The starting design is an antibody Fv that sits against a mostly helical surface of its target, a YfcL family protein from Oceanospirillaceae. All structures and binding changes here come from a computational model, not from measurement.

Target sequence: MSEFLKSADLAYTNLSQREMAAGDNTDLLFFLSYLLGHLSLVSSCDQAEDLDATALTLGMDKSLEAAFAVDRLSDQDKDGIKSLWQEIVAEIRL

Starting design: VH: QVQLQESGPGLVKPSQTLSLTCSFSGFSLSSYGRLVGWIRQPSGKGLEWLAHIDWDDEKNYNPSLKSRLTISKDTSKNQVSLKITSVTAADTAVYFCARMLTPRDVNASWGQGTLVTVSS VL: DIQMTQSTSSLSASVGDRVTITCRASQSVIPYLNWYQQKPGKAVKLLIYWIKRLQSGVPSRFSGSGSGTDYTLTISSLQQEDFATYFCQQDRGDTSTFGQGTKLEIK

Residues are numbered sequentially along each chain, not by an antibody scheme. Heavy-chain Pro103 and light-chain Tyr32 and Trp50 gather around target Phe30, while light-chain Ile30 and Pro31 lie further along the same helix. Salt bridges join heavy-chain Arg104 to target Asp27 and Asp77, light-chain Lys52 and Arg53 to target Glu19, and light-chain Arg92 to target Asp71. Each trial is compared with the parent sequence, meaning the best design so far.

Q: Light-chain Ile30 rests against target Gly37 and Leu41, and light-chain Asp94 grazes target Arg72. Do I30R and D94E together improve predicted binding?

A: No, it is about the same, so the parent sequence stays. Arg30 contacts target Leu41 and hydrogen-bonds to its backbone, while Glu94 has no lasting partner. The pose shifts, bringing heavy-chain Tyr32 to target Ser74 and Asp77 but costing light-chain Pro31 and Tyr32 packing contacts. The gains and losses may cancel.

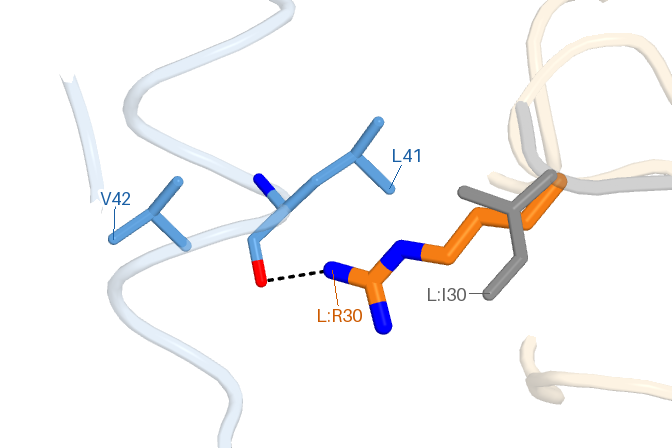
Light-chain I30R near target Leu41 and Val42, with the old binder overlaid on the new pose, the old side chain gray, the new one orange and target residues blue. These views use one predicted model apiece and draw its polar contacts as dashes; a bond that most other predictions lack is treated as absent in the text.

Q: Light-chain Trp50 lies against target Leu29, Phe30 and Ser33. If the parent sequence acquires W50I, which way does binding move?

A: Downward, the model predicts. No reliable pose emerges, so the new contacts are unknown. A small, branched side chain may be a poor substitute for a broad ring.

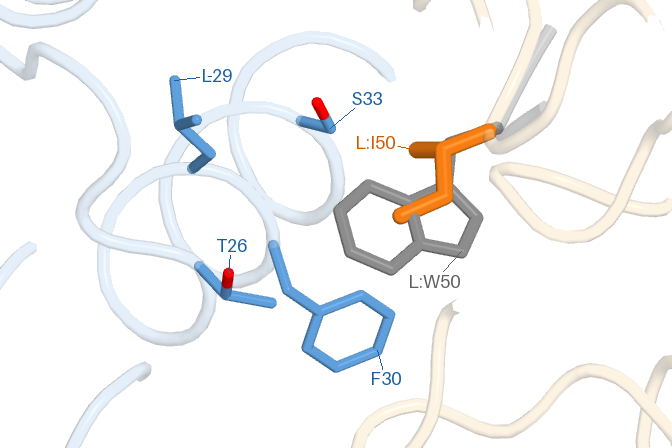
Light-chain W50I beside target Thr26, Leu29, Phe30 and Ser33.

Q: Heavy-chain Leu35 makes no consistent contact with the target. Would the L35Y variant outcompete the parent sequence?

A: No, it is predicted to lose. The model cannot place it with confidence, so contacts offer no explanation, though the bulky ring might disturb nearby binder loops.

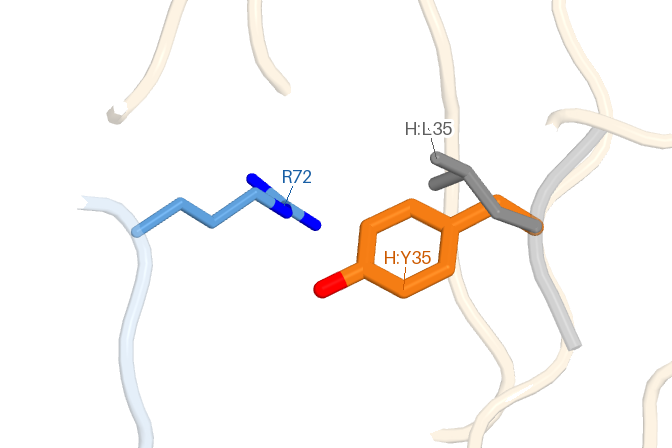
Heavy-chain L35Y near target Arg72, with the variant overlaid on the earlier pose.

Q: Light-chain Trp50 still spans target Leu29, Phe30 and Ser33. Does W50F make a better binder?

A: No, the prediction is essentially unchanged, and tryptophan stays. Phe50 keeps only the contact with target Phe30. Since isoleucine fares worse, an aromatic ring against Phe30 may be what matters most.

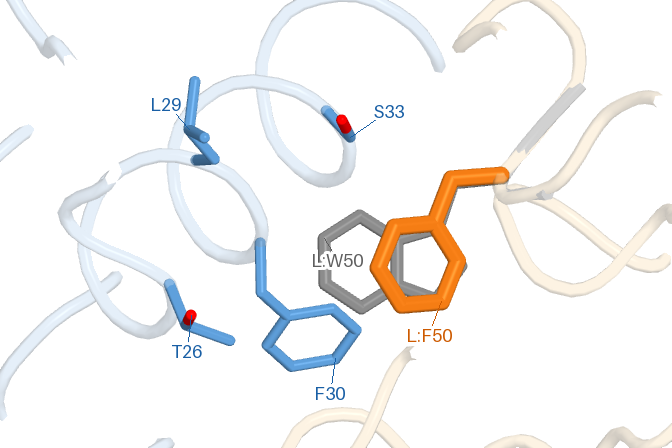
Light-chain W50F beside target Thr26, Leu29, Phe30 and Ser33.

Q: Heavy-chain Arg104 forms salt bridges with target Asp27 and Asp77. Where would R104K take binding?

A: Upward, by the model's estimate, and the mutation joins the parent sequence. Lys104 bridges the same two aspartates, so the contacts do not explain the gain. Its compact charged tip may fit between them more easily.

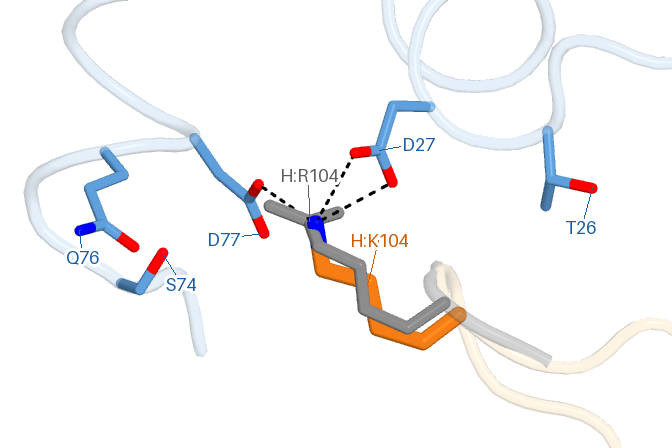
Heavy-chain R104K among target Thr26, Asp27, Ser74, Gln76 and Asp77.

Q: Heavy-chain Leu35 has no steady partner on the target, and heavy-chain Val106 only brushes target Thr26. Would a variant with L35E and V106T outcompete the parent sequence?

A: Yes, it is predicted to, and both mutations carry forward. Glu35 has no steady target contact in this model, and Thr106 still just brushes Thr26. The contacts leave the gain unexplained, and neither mutation can be credited alone.

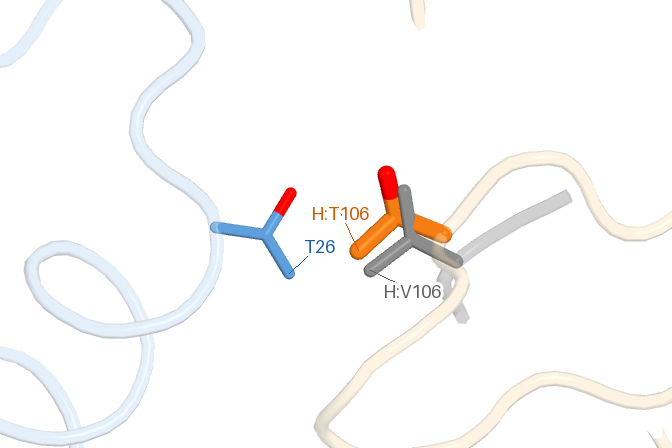
Heavy-chain V106T beside target Thr26.

Q: Heavy-chain Pro103 leans on target Phe30. Does P103N make this Fv a better binder?

A: Yes, according to the prediction, and it enters the parent sequence. Asn103 keeps the Phe30 contact and adds a hydrogen bond to the backbone of target Arg72. Proline's side chain cannot make that bond, which plausibly explains the gain. In this design, heavy-chain Glu35 also forms a salt bridge with Arg72.

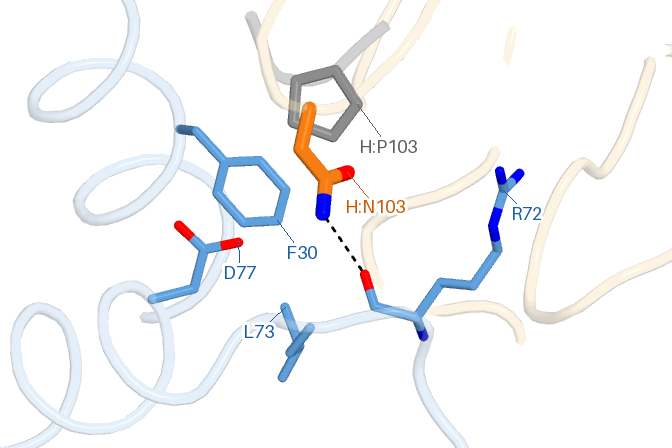
Heavy-chain P103N among target Phe30, Arg72, Leu73 and Asp77.

Q: Heavy-chain Asn103 now touches target Phe30 and bonds to the Arg72 backbone. With N103F, which direction would binding move?

A: Steeply downward in the model. Phe103 presses against target Phe30, Phe31 and Asp77, and light-chain Pro31 also reaches Phe30, but the backbone hydrogen bond is gone. Losing it while crowding a charged aspartate with a large nonpolar ring probably outweighs the added packing.

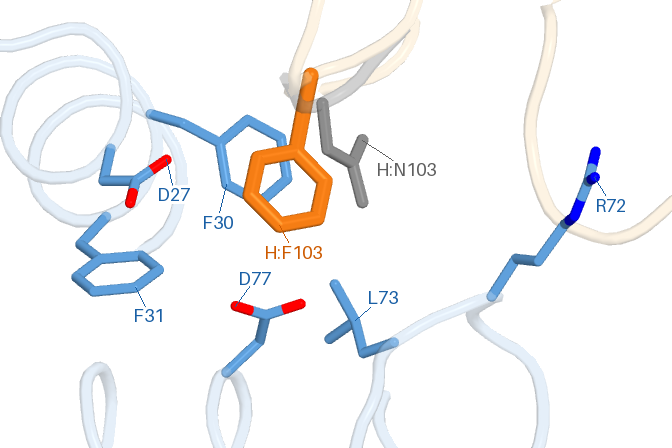
Heavy-chain N103F among target Asp27, Phe30, Phe31, Arg72 and Asp77.

Q: Heavy-chain Asn103 meets target Phe30 and Arg72, while light-chain Arg53 lies along target Leu29 and pairs with Glu19. Would a variant carrying N103D and R53Y beat the parent sequence?

A: No, it is expected to lose. Asp103 keeps the Phe30 contact but gives up the backbone bond and sits near the like charge of target Asp77. Tyr53 trades the salt bridge for hydrogen bonds to target Glu19 and the Leu29 backbone, and touches Ser33. Light-chain Ile30 and Trp50 lose contact with target His38 and Ser33, respectively. Charge repulsion is a plausible cause, but either mutation could be responsible.

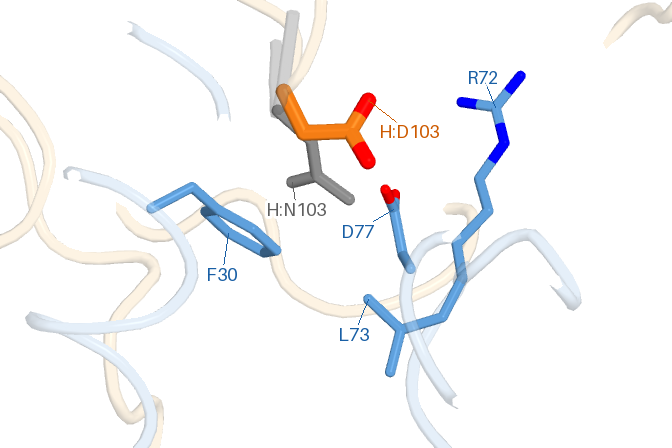
Heavy-chain N103D among target Phe30, Arg72, Leu73 and Asp77.

Q: Heavy-chain Lys104 pairs with target Asp27 and Asp77. Does K104Y make a better binder?

A: No, a worse one is predicted. Tyr104 touches and hydrogen-bonds to Asp77, but both salt bridges disappear, and a new one between heavy-chain Glu58 and target Arg72 does not make up the difference. This acidic pair appears to prefer a positive partner.

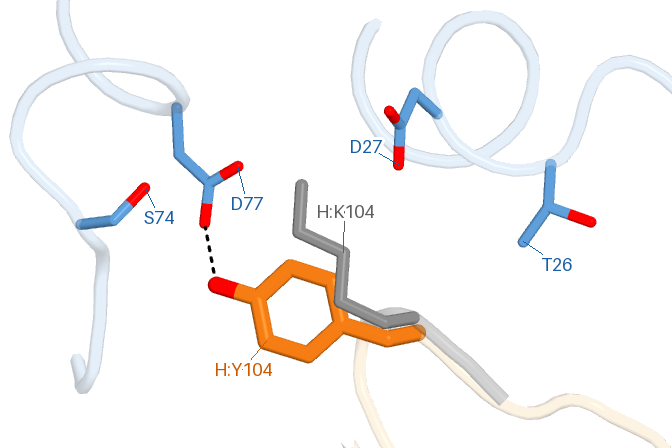
Heavy-chain K104Y among target Thr26, Asp27, Ser74 and Asp77.

Q: Light-chain Lys52 makes a salt bridge with target Glu19. If the parent sequence takes on K52H, where does binding go?

A: Probably nowhere; the prediction stays flat, and lysine remains. His52 hydrogen-bonds to target Glu19 and nestles against it and Ser33. Those contacts may suffice because light-chain Arg53 still offers Glu19 a positive charge.

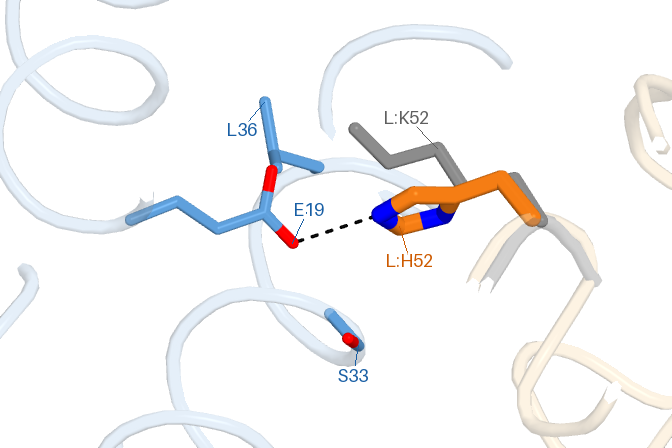
Light-chain K52H beside target Glu19, Ser33 and Leu36.

Q: Light-chain Arg92 stretches across target Val70 and Asp71, forming a salt bridge with the latter. Would the R92N variant outcompete the parent sequence?

A: No, the model places it behind. Asn92 merely skims target Arg72, which loses its bonds to heavy-chain Glu35 and Asn103. Asn103 bonds to target Asp77 instead, and light-chain Pro31 picks up target Phe30. Asparagine likely lacks the reach and charge to hold this target loop.

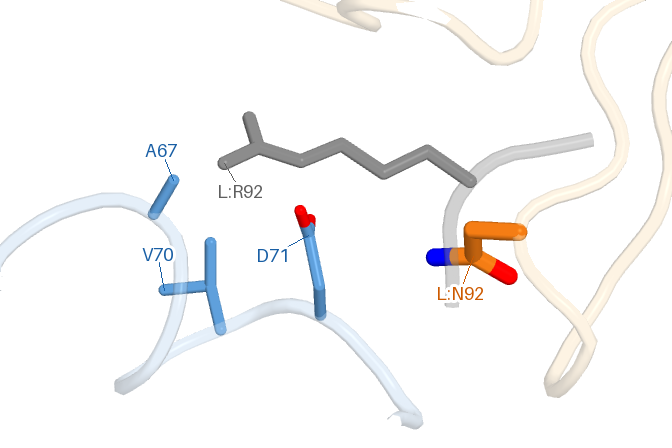
Light-chain R92N beside target Ala67, Val70 and Asp71.

Q: Light-chain Tyr32 sits against target Phe30 and Asp71. Does Y32E improve the binder?

A: No, predicted binding is far worse. Glu32 finds no stable contact, and the Fv adopts a different pose. A carboxylate probably suits neither the nonpolar ring of Phe30 nor the negative charge of Asp71.

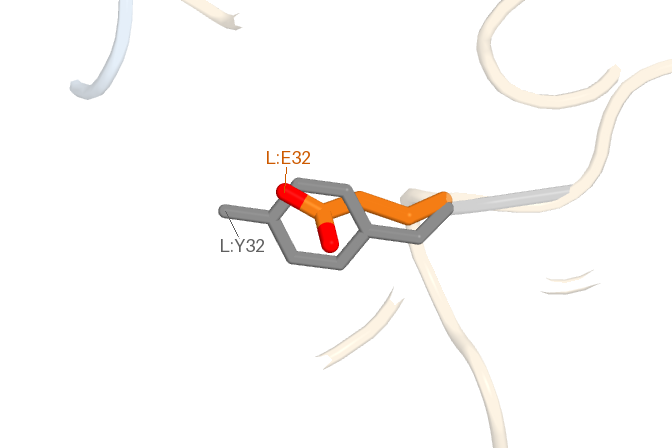
Light-chain Y32E, with the old binder overlaid on the new pose and no target residue near enough to draw.

Q: Light-chain Trp50 covers target Leu29, Phe30 and Ser33. Which way would W50R move binding?

A: Downward, as modelled. Arg50 still reaches Phe30 and Ser33, but both it and light-chain Arg53 lose their packing against target Leu29. Alongside the isoleucine and phenylalanine trials, this suggests that touching Phe30 is not enough without an aromatic ring.

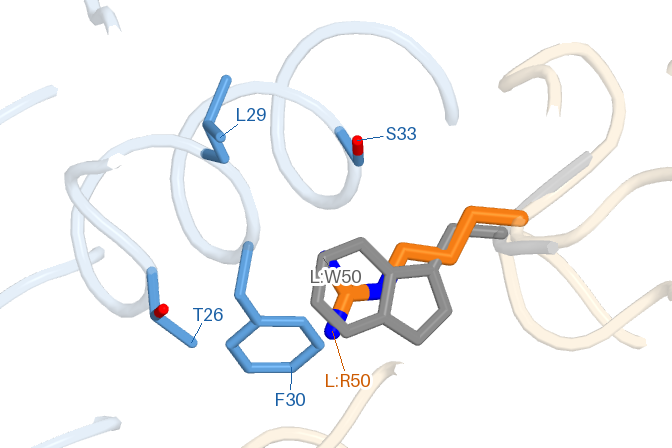
Light-chain W50R beside target Thr26, Leu29, Phe30 and Ser33.

Q: Light-chain Asp94 makes only glancing contact with target Arg72. Would the D94S variant win out over the parent sequence?

A: Plausibly not; they are predicted to be evenly matched, so aspartate stays. Ser94 has no persistent target contact, while heavy-chain Glu58 gains a salt bridge with Arg72. Position 94 seems to contribute little.

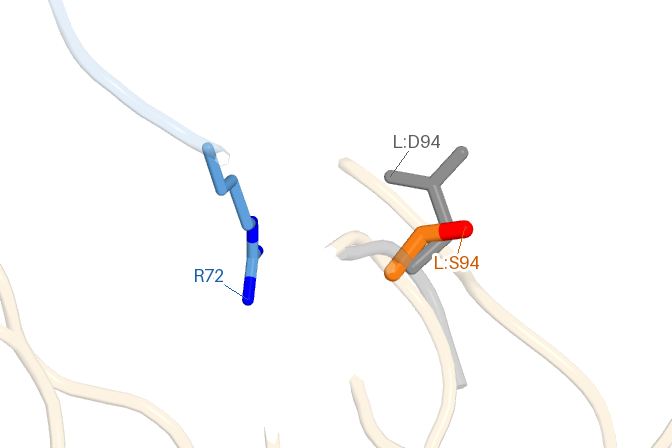
Light-chain D94S near target Arg72.

The best design overall carries heavy-chain L35E, P103N, R104K and V106T, with the light chain unchanged. It is predicted to bind far better than the starting design, and its interface is modelled with confidence.

Final design: VH: QVQLQESGPGLVKPSQTLSLTCSFSGFSLSSYGREVGWIRQPSGKGLEWLAHIDWDDEKNYNPSLKSRLTISKDTSKNQVSLKITSVTAADTAVYFCARMLTNKDTNASWGQGTLVTVSS VL: DIQMTQSTSSLSASVGDRVTITCRASQSVIPYLNWYQQKPGKAVKLLIYWIKRLQSGVPSRFSGSGSGTDYTLTISSLQQEDFATYFCQQDRGDTSTFGQGTKLEIK

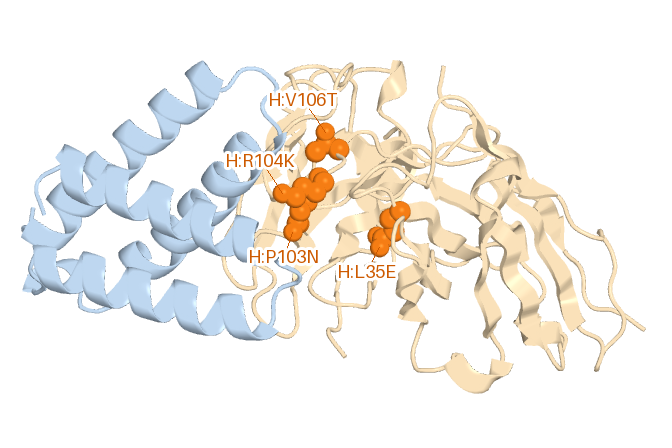
The whole final complex, with the target pale blue, the binder pale orange and side chains that differ from the start as orange spheres.

Against this target, the predictions favor aromatic rings around target Phe30: tyrosine at light-chain 32, and tryptophan or phenylalanine at light-chain 50. Around that center they favor positive side chains facing the target's acids, with heavy-chain Lys104 between Asp27 and Asp77 and light-chain Arg92 on Asp71. Light-chain Lys52 and Arg53 pair with target Glu19, although histidine serves about as well at 52.

At heavy-chain 103, the preference is for a small, neutral hydrogen-bonding residue, asparagine, that touches target Phe30 and reaches the Arg72 backbone. Heavy-chain Glu35 and Thr106 are supported only as a pair, and light-chain 94 looks tolerant. The predictions argue against nonaromatic replacements at light-chain 32 and 50, against removing the charge at heavy-chain 104 or light-chain 92, against bulky rings at heavy-chain 35 and 103, and, less certainly, against an acid beside target Asp77.